Engineer: The target is TusD, a sulfurtransferase complex subunit from Thalassolituus: MATYTLLLTHSPFNDSRHQLAQRFVEALPEGNSIRQVFLYSEAVMVANGSQQPPQGQESTIDRWLQLAGQFNFSLHACIANSLRRGITNSSEQARYGLPAATIDERISLVGLGDIAEAYINGDKVLQF

The starting design is a minibinder of 64 residues: MNFSELSEKEQIKIVLKIIAALYKIAKKNPKEEFKDVKETLKKKGASKKPLQMLDDFEEEQKRN

In silico complex, binder last:
Amino acid sequence: MATYTLLLTHSPFNDSRHQLAQRFVEALPEGNSIRQVFLYSEAVMVANGSQQPPQGQESTIDRWLQLAGQFNFSLHACIANSLRRGITNSSEQARYGLPAATIDERISLVGLGDIAEAYINGDKVLQF
Amino acid sequence: MNFSELSEKEQIKIVLKIIAALYKIAKKNPKEEFKDVKETLKKKGASKKPLQMLDDFEEEQKRN
Repeated sequence: MATYTLLLTHSPFNDSRHQLAQRFVEALPEGNSIRQVFLYSEAVMVANGSQQPPQGQESTIDRWLQLAGQFNFSLHACIANSLRRGITNSSEQARYGLPAATIDERISLVGLGDIAEAYINGDKVLQF
Repeated sequence: MNFSELSEKEQIKIVLKIIAALYKIAKKNPKEEFKDVKETLKKKGASKKPLQMLDDFEEEQKRN
């Protein structure tokens, strides 16, 4: 029985890594758990709450949010990578005087300390 | 067992895993990214040597 941290580093656009990670979540046998899905680098684009997919297409963020609720894990995005890409919460918006907060509020901006903590806790850290 | 209760040797093994992960995913880590990792290790009670290892790795990345 293991606790997992999933580390996503690839863009959600024109890339199948998020779908692969989502299938891993769906296939995870009972008795195992996921602590967090951590979005880093280009993967932080999942957290942009101002996205509109083409009609008839499931968005990557909607699927991650569904799985997070179903399997009771947290969705985290790297704060530095997010800020560089215009993905901000109200706190960072106010701090830097930005025109808008753009993050989906169900996703938390965090630092790489959460990855360090995953290793400290003995999580299996998988990169997609 | 709490991280602070581990021997310094065991703490060093975990920090090496963290460093390997940072190298793999960040290639070149800005100072702020390392700051949060360092603060987490301090909060968990890391002794001086594991913290110095992280500092040494950070400084080497800046020179490259």

Where do they meet?

Analyst: The site includes the target's helical residues Leu112, Gly113, Ala116, Glu117, Tyr119 and Ile120, along with Gly111 in a loop and Leu7, Tyr40 and Gln127 on strands. The binder lays two helices against this largely nonpolar surface. The structures and effects on binding are all computed, so take them as plausible guesses rather than measurements.

Engineer: The first trial puts lysine in place of Leu41, which sits in the binder's second helix and grazes the target's Ile120. What happens?

Analyst: That is expected to hurt badly, and no reliable binding position emerges. So faint a contact hardly explains it. Leucine may support the binder's own packing, where a charge would be costly.

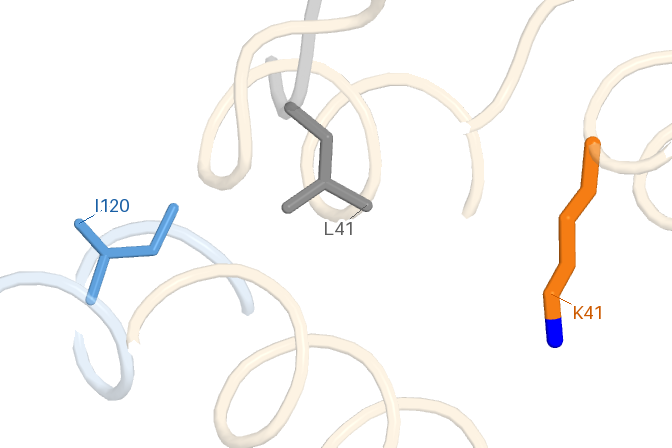
Lysine (orange) in place of Leu41 (gray), overlaid on the earlier pose beside the target's Ile120 (blue). Dashes in these pictures mark polar contacts in a single prediction; some don't hold up in repeat predictions, and the text doesn't count them.

Engineer: What about arginine in place of Leu41, with isoleucine in place of Glu33? That second-helix glutamate hydrogen-bonds to the target's Tyr40 and rests against its Leu112.

Analyst: The pair is expected to hurt greatly. The binder cannot be placed with confidence. Position 41 again takes a charge while position 33 loses its polar group, and either could be responsible.

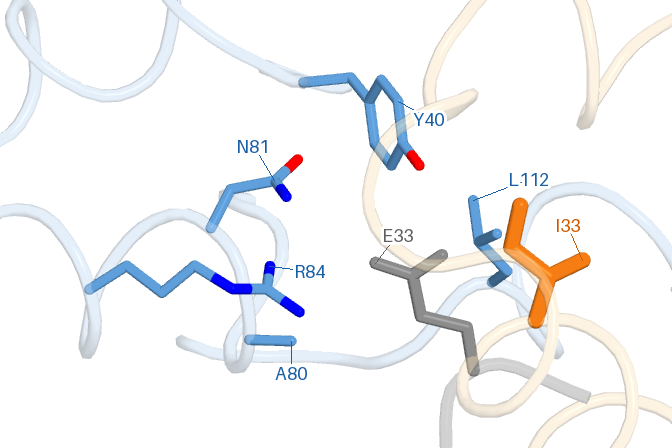
Isoleucine in place of Glu33, overlaid on the earlier pose near the target's Tyr40, Arg84 and Leu112.

Engineer: In the first helix, Ile18 contacts the target's Ala116 and Tyr119, and Lys24 just reaches its Gln127. Suppose we have glycine in place of Ile18 and glutamine in place of Lys24?

Analyst: Expect that to hurt severely, with no dependable pose. Glycine removes a nonpolar side chain and tends to loosen helices, making it a suspect, though the replacements are not separated.

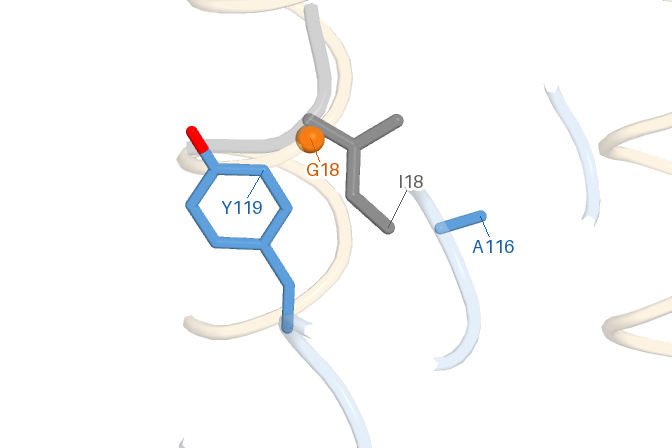
Glycine in place of Ile18, with the target's Ala116 and Tyr119.

Engineer: And leucine in place of Ile18, together with leucine in place of its neighbour Lys17, which lies against the target's Tyr119?

Analyst: This is expected to hurt. The binder sits differently, with Leu17 still on the target's Tyr119 but Leu18 lacking a consistent partner. Side-chain shape may matter at position 18, since leucine differs from isoleucine only in its branching.

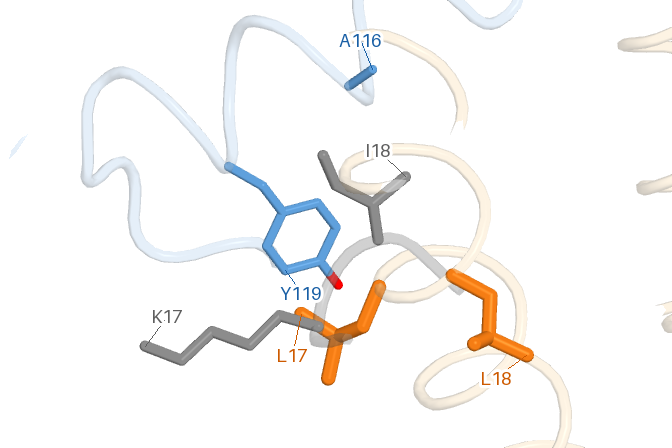
Leucine in place of both Lys17 and Ile18, with the target's Ala116 and Tyr119.

Engineer: How does glutamine in place of Lys17 fare alone, at that same contact with the target's Tyr119?

Analyst: It is expected to make little difference, so the starting design remains the running best. Gln17 keeps the tyrosine contact, and the binder's Ile25 picks up the target's Leu112. The positive charge at position 17 seems dispensable.

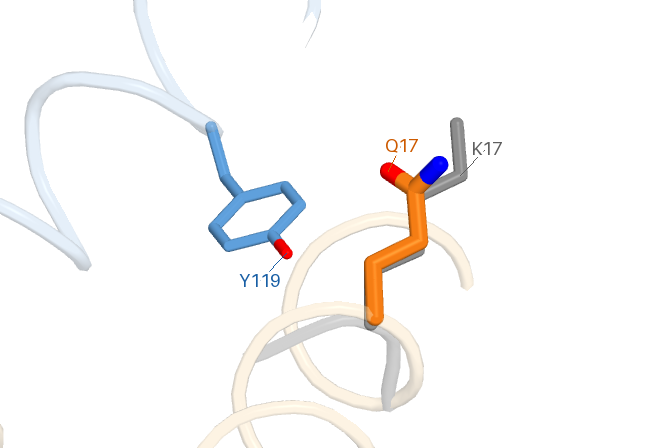
Glutamine in place of Lys17, beside the target's Tyr119.

Engineer: Asp36, in the second helix, touches the target's Gly111 and hydrogen-bonds to its Gly113 backbone. What of glutamate in place of Asp36, plus tyrosine in place of Leu41, near the target's Ile120?

Analyst: The expected effect is about neutral, and neither is kept. The pose changes, and neither new residue holds a lasting target contact, so the contacts do not explain the tie. Perhaps a large, uncharged ring can stand in for leucine within the binder.

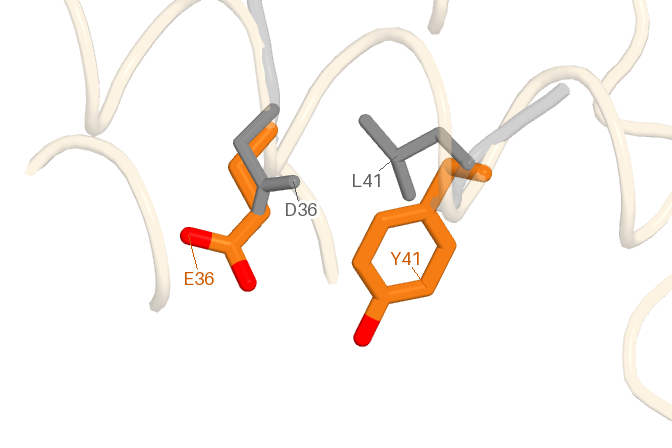
Glutamate in place of Asp36 and tyrosine in place of Leu41, with the old binder overlaid on the new pose.

Engineer: In the binder's loops, Phe3 leans on the target's Ile120 and Ala26 brushes its Tyr40. What comes of tryptophan in place of Phe3 and isoleucine in place of Ala26?

Analyst: Together they are expected to hurt. The binder's placement becomes uncertain. Both add bulk, so crowding is possible, but it cannot be pinned on either.

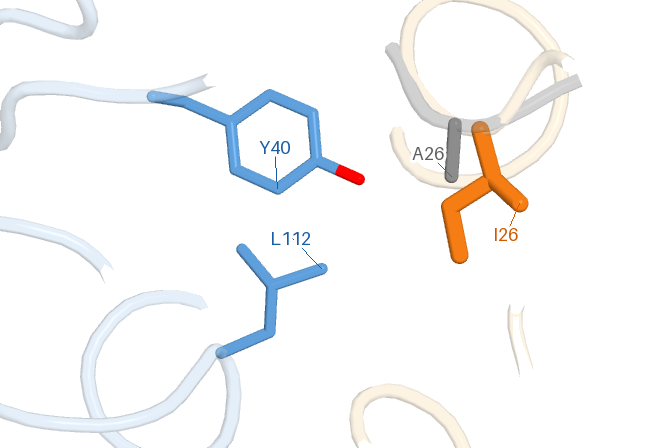
Isoleucine in place of Ala26, with the target's Tyr40 and Leu112.

Engineer: The next trial has proline in place of Leu22, in the first helix, and isoleucine in place of Glu33. Both old residues touch the target's Leu112, and the glutamate also bonds to its Tyr40.

Analyst: That combination is expected to hurt. The binder adopts another pose, where neither new residue stays in touch with the target. Proline lacks the backbone hydrogen that a helix uses for bonding and may distort it, though losing the glutamate could also contribute.

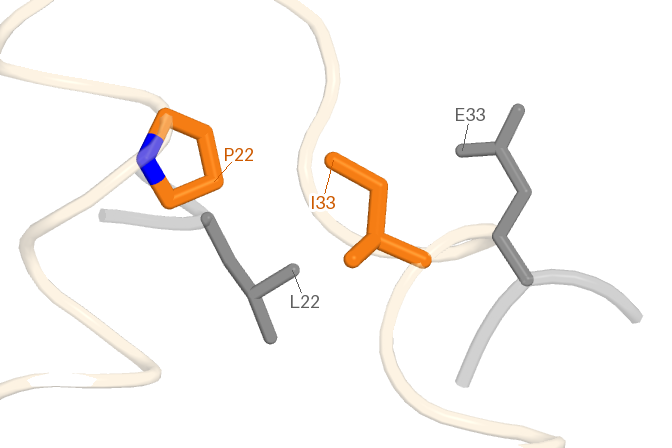
Isoleucine in place of Glu33 and proline in place of Leu22, with the old binder overlaid on the new pose.

Engineer: Back at the first helix's contacts with the target's Ala116 and Tyr119, what about leucine in place of Lys17 and methionine in place of Ile18?

Analyst: These are expected to hurt as well. In an altered pose, Leu17 retains the target's Tyr119 while Met18 finds no regular contact. Being nonpolar may not suffice at position 18, but this trial and the earlier double leucine share Leu17, which could bear some blame.

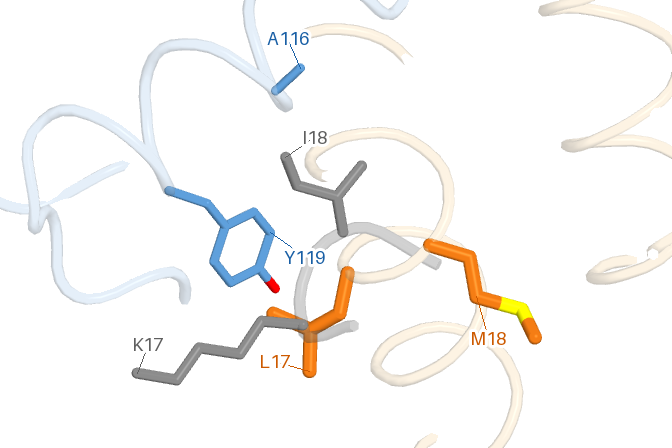
Leucine in place of Lys17 and methionine in place of Ile18, with the target's Ala116 and Tyr119.

Engineer: Val37, in the second helix, sits against the target's Leu112. What does threonine in place of Val37 do?

Analyst: On its own it is expected to hurt a great deal, leaving no trustworthy pose. Threonine has nearly valine's shape but trades a methyl for a hydroxyl. Burying that hydroxyl against leucine probably costs it its bonds to water and offers nothing in return.

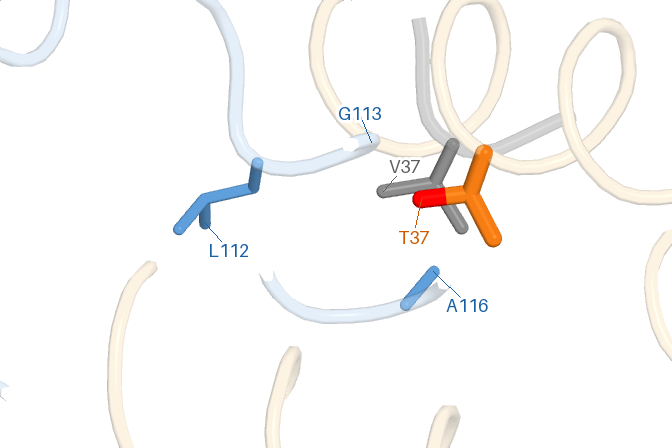
Threonine in place of Val37, with the target's Leu112, Gly113 and Ala116.

Engineer: Now take arginine in place of Lys24 and serine in place of Asp36. The lysine skims the target's Gln127, while the aspartate meets its Gly111 and bonds to its Gly113 backbone.

Analyst: This pair is expected to help, and both enter the running best. Arg24 hydrogen-bonds to the target's Gln127, Ser36 preserves the aspartate's contacts, and the binder's Ile25 gains the target's Leu112. Arginine's reach may suit the glutamine, and serine may bond to the backbone without burying a charge. Neither can be credited alone.

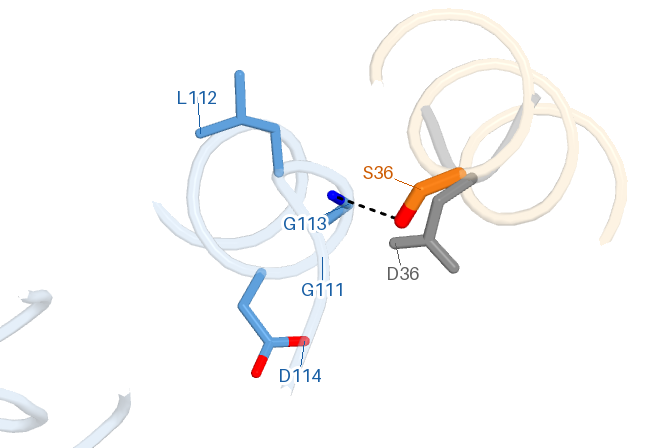
Serine in place of Asp36, with the target's Gly111, Leu112, Gly113 and Asp114.

Engineer: In this running best, the binder's Glu33 rests on the target's Leu112. How about valine in place of Glu33?

Analyst: It is expected to hurt sharply. Val33 only grazes that leucine, the binder's Val37 loses it, and Ser36 lets go of the target's Gly111 and Gly113. A new salt bridge from the binder's Lys43 to the target's Glu117 does not compensate. Glutamate's longer, more helix-friendly side chain may keep this stretch seated, which would also fit both trials with isoleucine here.

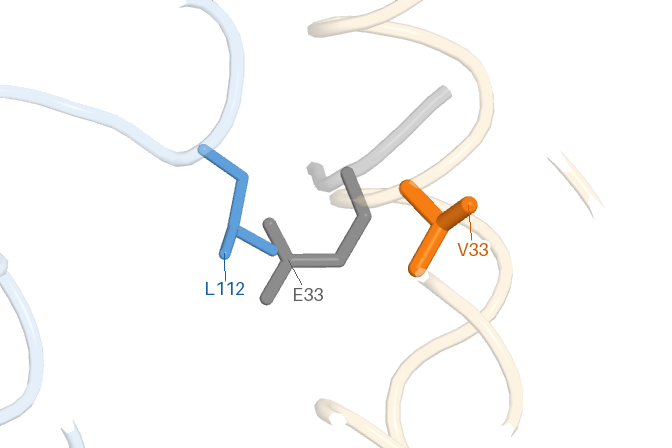
Valine in place of Glu33 near the target's Leu112, with the old binder overlaid on the new pose.

Engineer: In the first helix, Ile14 and Ala21 both contact the target's Tyr119, and Ile14 also meets its Ile120. What follows from leucine in place of Ile14 and glycine in place of Ala21?

Analyst: They are expected to hurt heavily. No convincing arrangement of the complex appears. Changed branching could spoil the fit around the tyrosine, or glycine could weaken the helix.

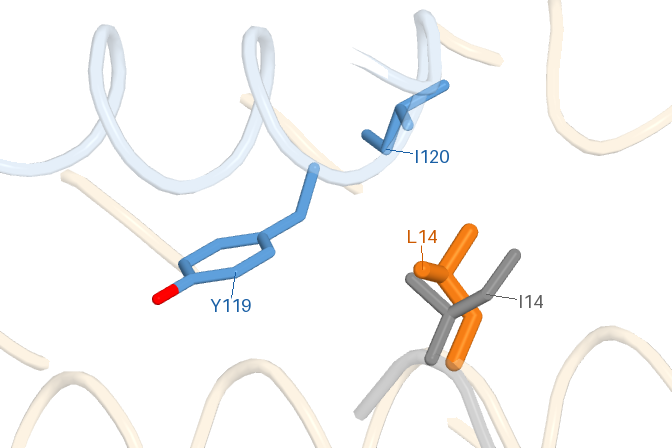
Leucine in place of Ile14, with the target's Tyr119 and Ile120.

Engineer: And valine in place of Thr40 with glycine in place of Leu41, in the second helix? The threonine lies on the target's Gly113 and Glu117, and the leucine brushes its Ile120.

Analyst: This too is expected to hurt badly, and the pose is unresolved. Glycine fits the idea that position 41 needs uncharged bulk, but the loss of threonine's hydroxyl may matter too.

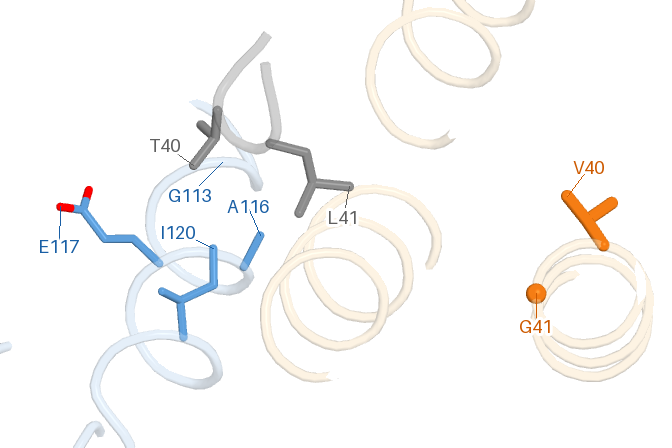
Valine in place of Thr40 and glycine in place of Leu41, overlaid on the earlier pose with the target's Gly113, Ala116, Glu117 and Ile120.

Engineer: Asn29, in a binder loop, makes glancing contact with the target's Arg84. What about leucine in place of Asn29?

Analyst: That replacement is expected to help greatly, and it joins the running best. Leu29 settles against the target's Leu112, and the binder's Ser36 adds a hydrogen bond to that residue's backbone, although Ile25 loses the target's Leu7. The new leucine probably extends the nonpolar cover over Leu112, shielding it from water.

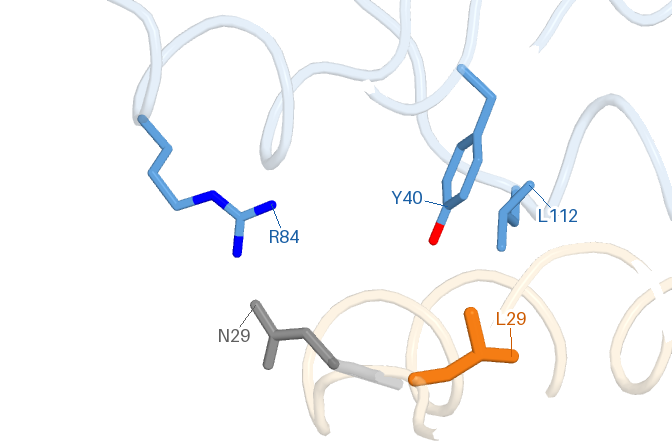
Leucine in place of Asn29, with the target's Tyr40, Arg84 and Leu112.

Engineer: Lys43, in the second helix, has no persistent target contact. How does arginine in place of Lys43 do?

Analyst: Binding is expected to stay much the same, so the lysine remains. Arg43 forms a salt bridge with the target's Glu117, but water may compete for those charges and leave little net gain.

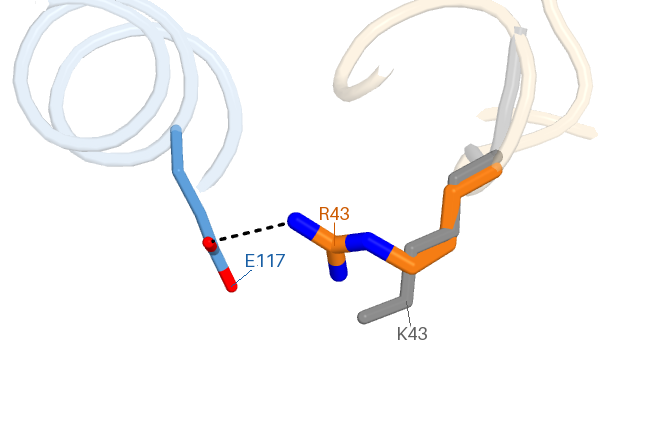
Arginine in place of Lys43, with the target's Glu117.

Engineer: Which design comes out best overall?

Analyst: The one with arginine in place of Lys24, leucine in place of Asn29 and serine in place of Asp36. Together these are expected to help greatly relative to the start, and the modelled interface is confident. Its sequence is: MNFSELSEKEQIKIVLKIIAALYRIAKKLPKEEFKSVKETLKKKGASKKPLQMLDDFEEEQKRN

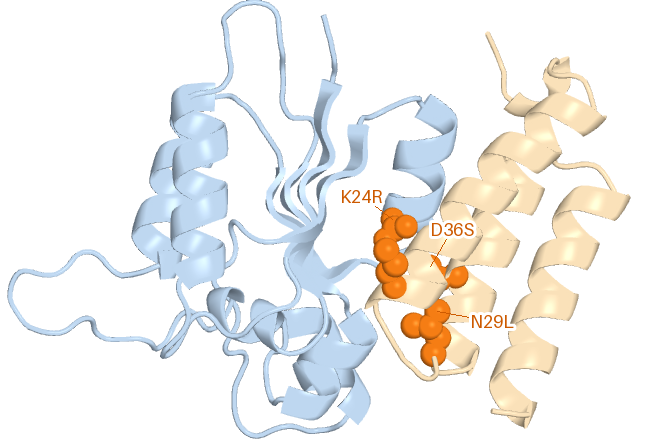
The whole final complex, with the target pale blue, the binder pale orange and the side chains that differ from the start as orange spheres.

Engineer: So what does this target want from a binder?

Analyst: The predictions favor nonpolar cover over two patches. The target's Leu112 takes the binder's Ile25, Leu29 and Val37, plus Glu33, which also bonds to its backbone. The target's Ala116, Tyr119 and Ile120 take the binder's Phe3, Ile14, Ile18 and Ala21, with either lysine or glutamine at position 17.

Around those patches, they favor a small hydrogen-bonding serine at binder position 36 for the target's backbone, in combination with arginine at 24. The binder's Thr40 and Lys44 meet the target's Glu117, the lysine through a salt bridge, and another bridge there adds little.

They disfavor a hydroxyl at binder position 37, a short branched side chain at 33 and a positive charge at 41. Less certainly, since those replacements come in pairs, they argue against glycine or proline in the helices and against reshaping the isoleucines at 14 and 18.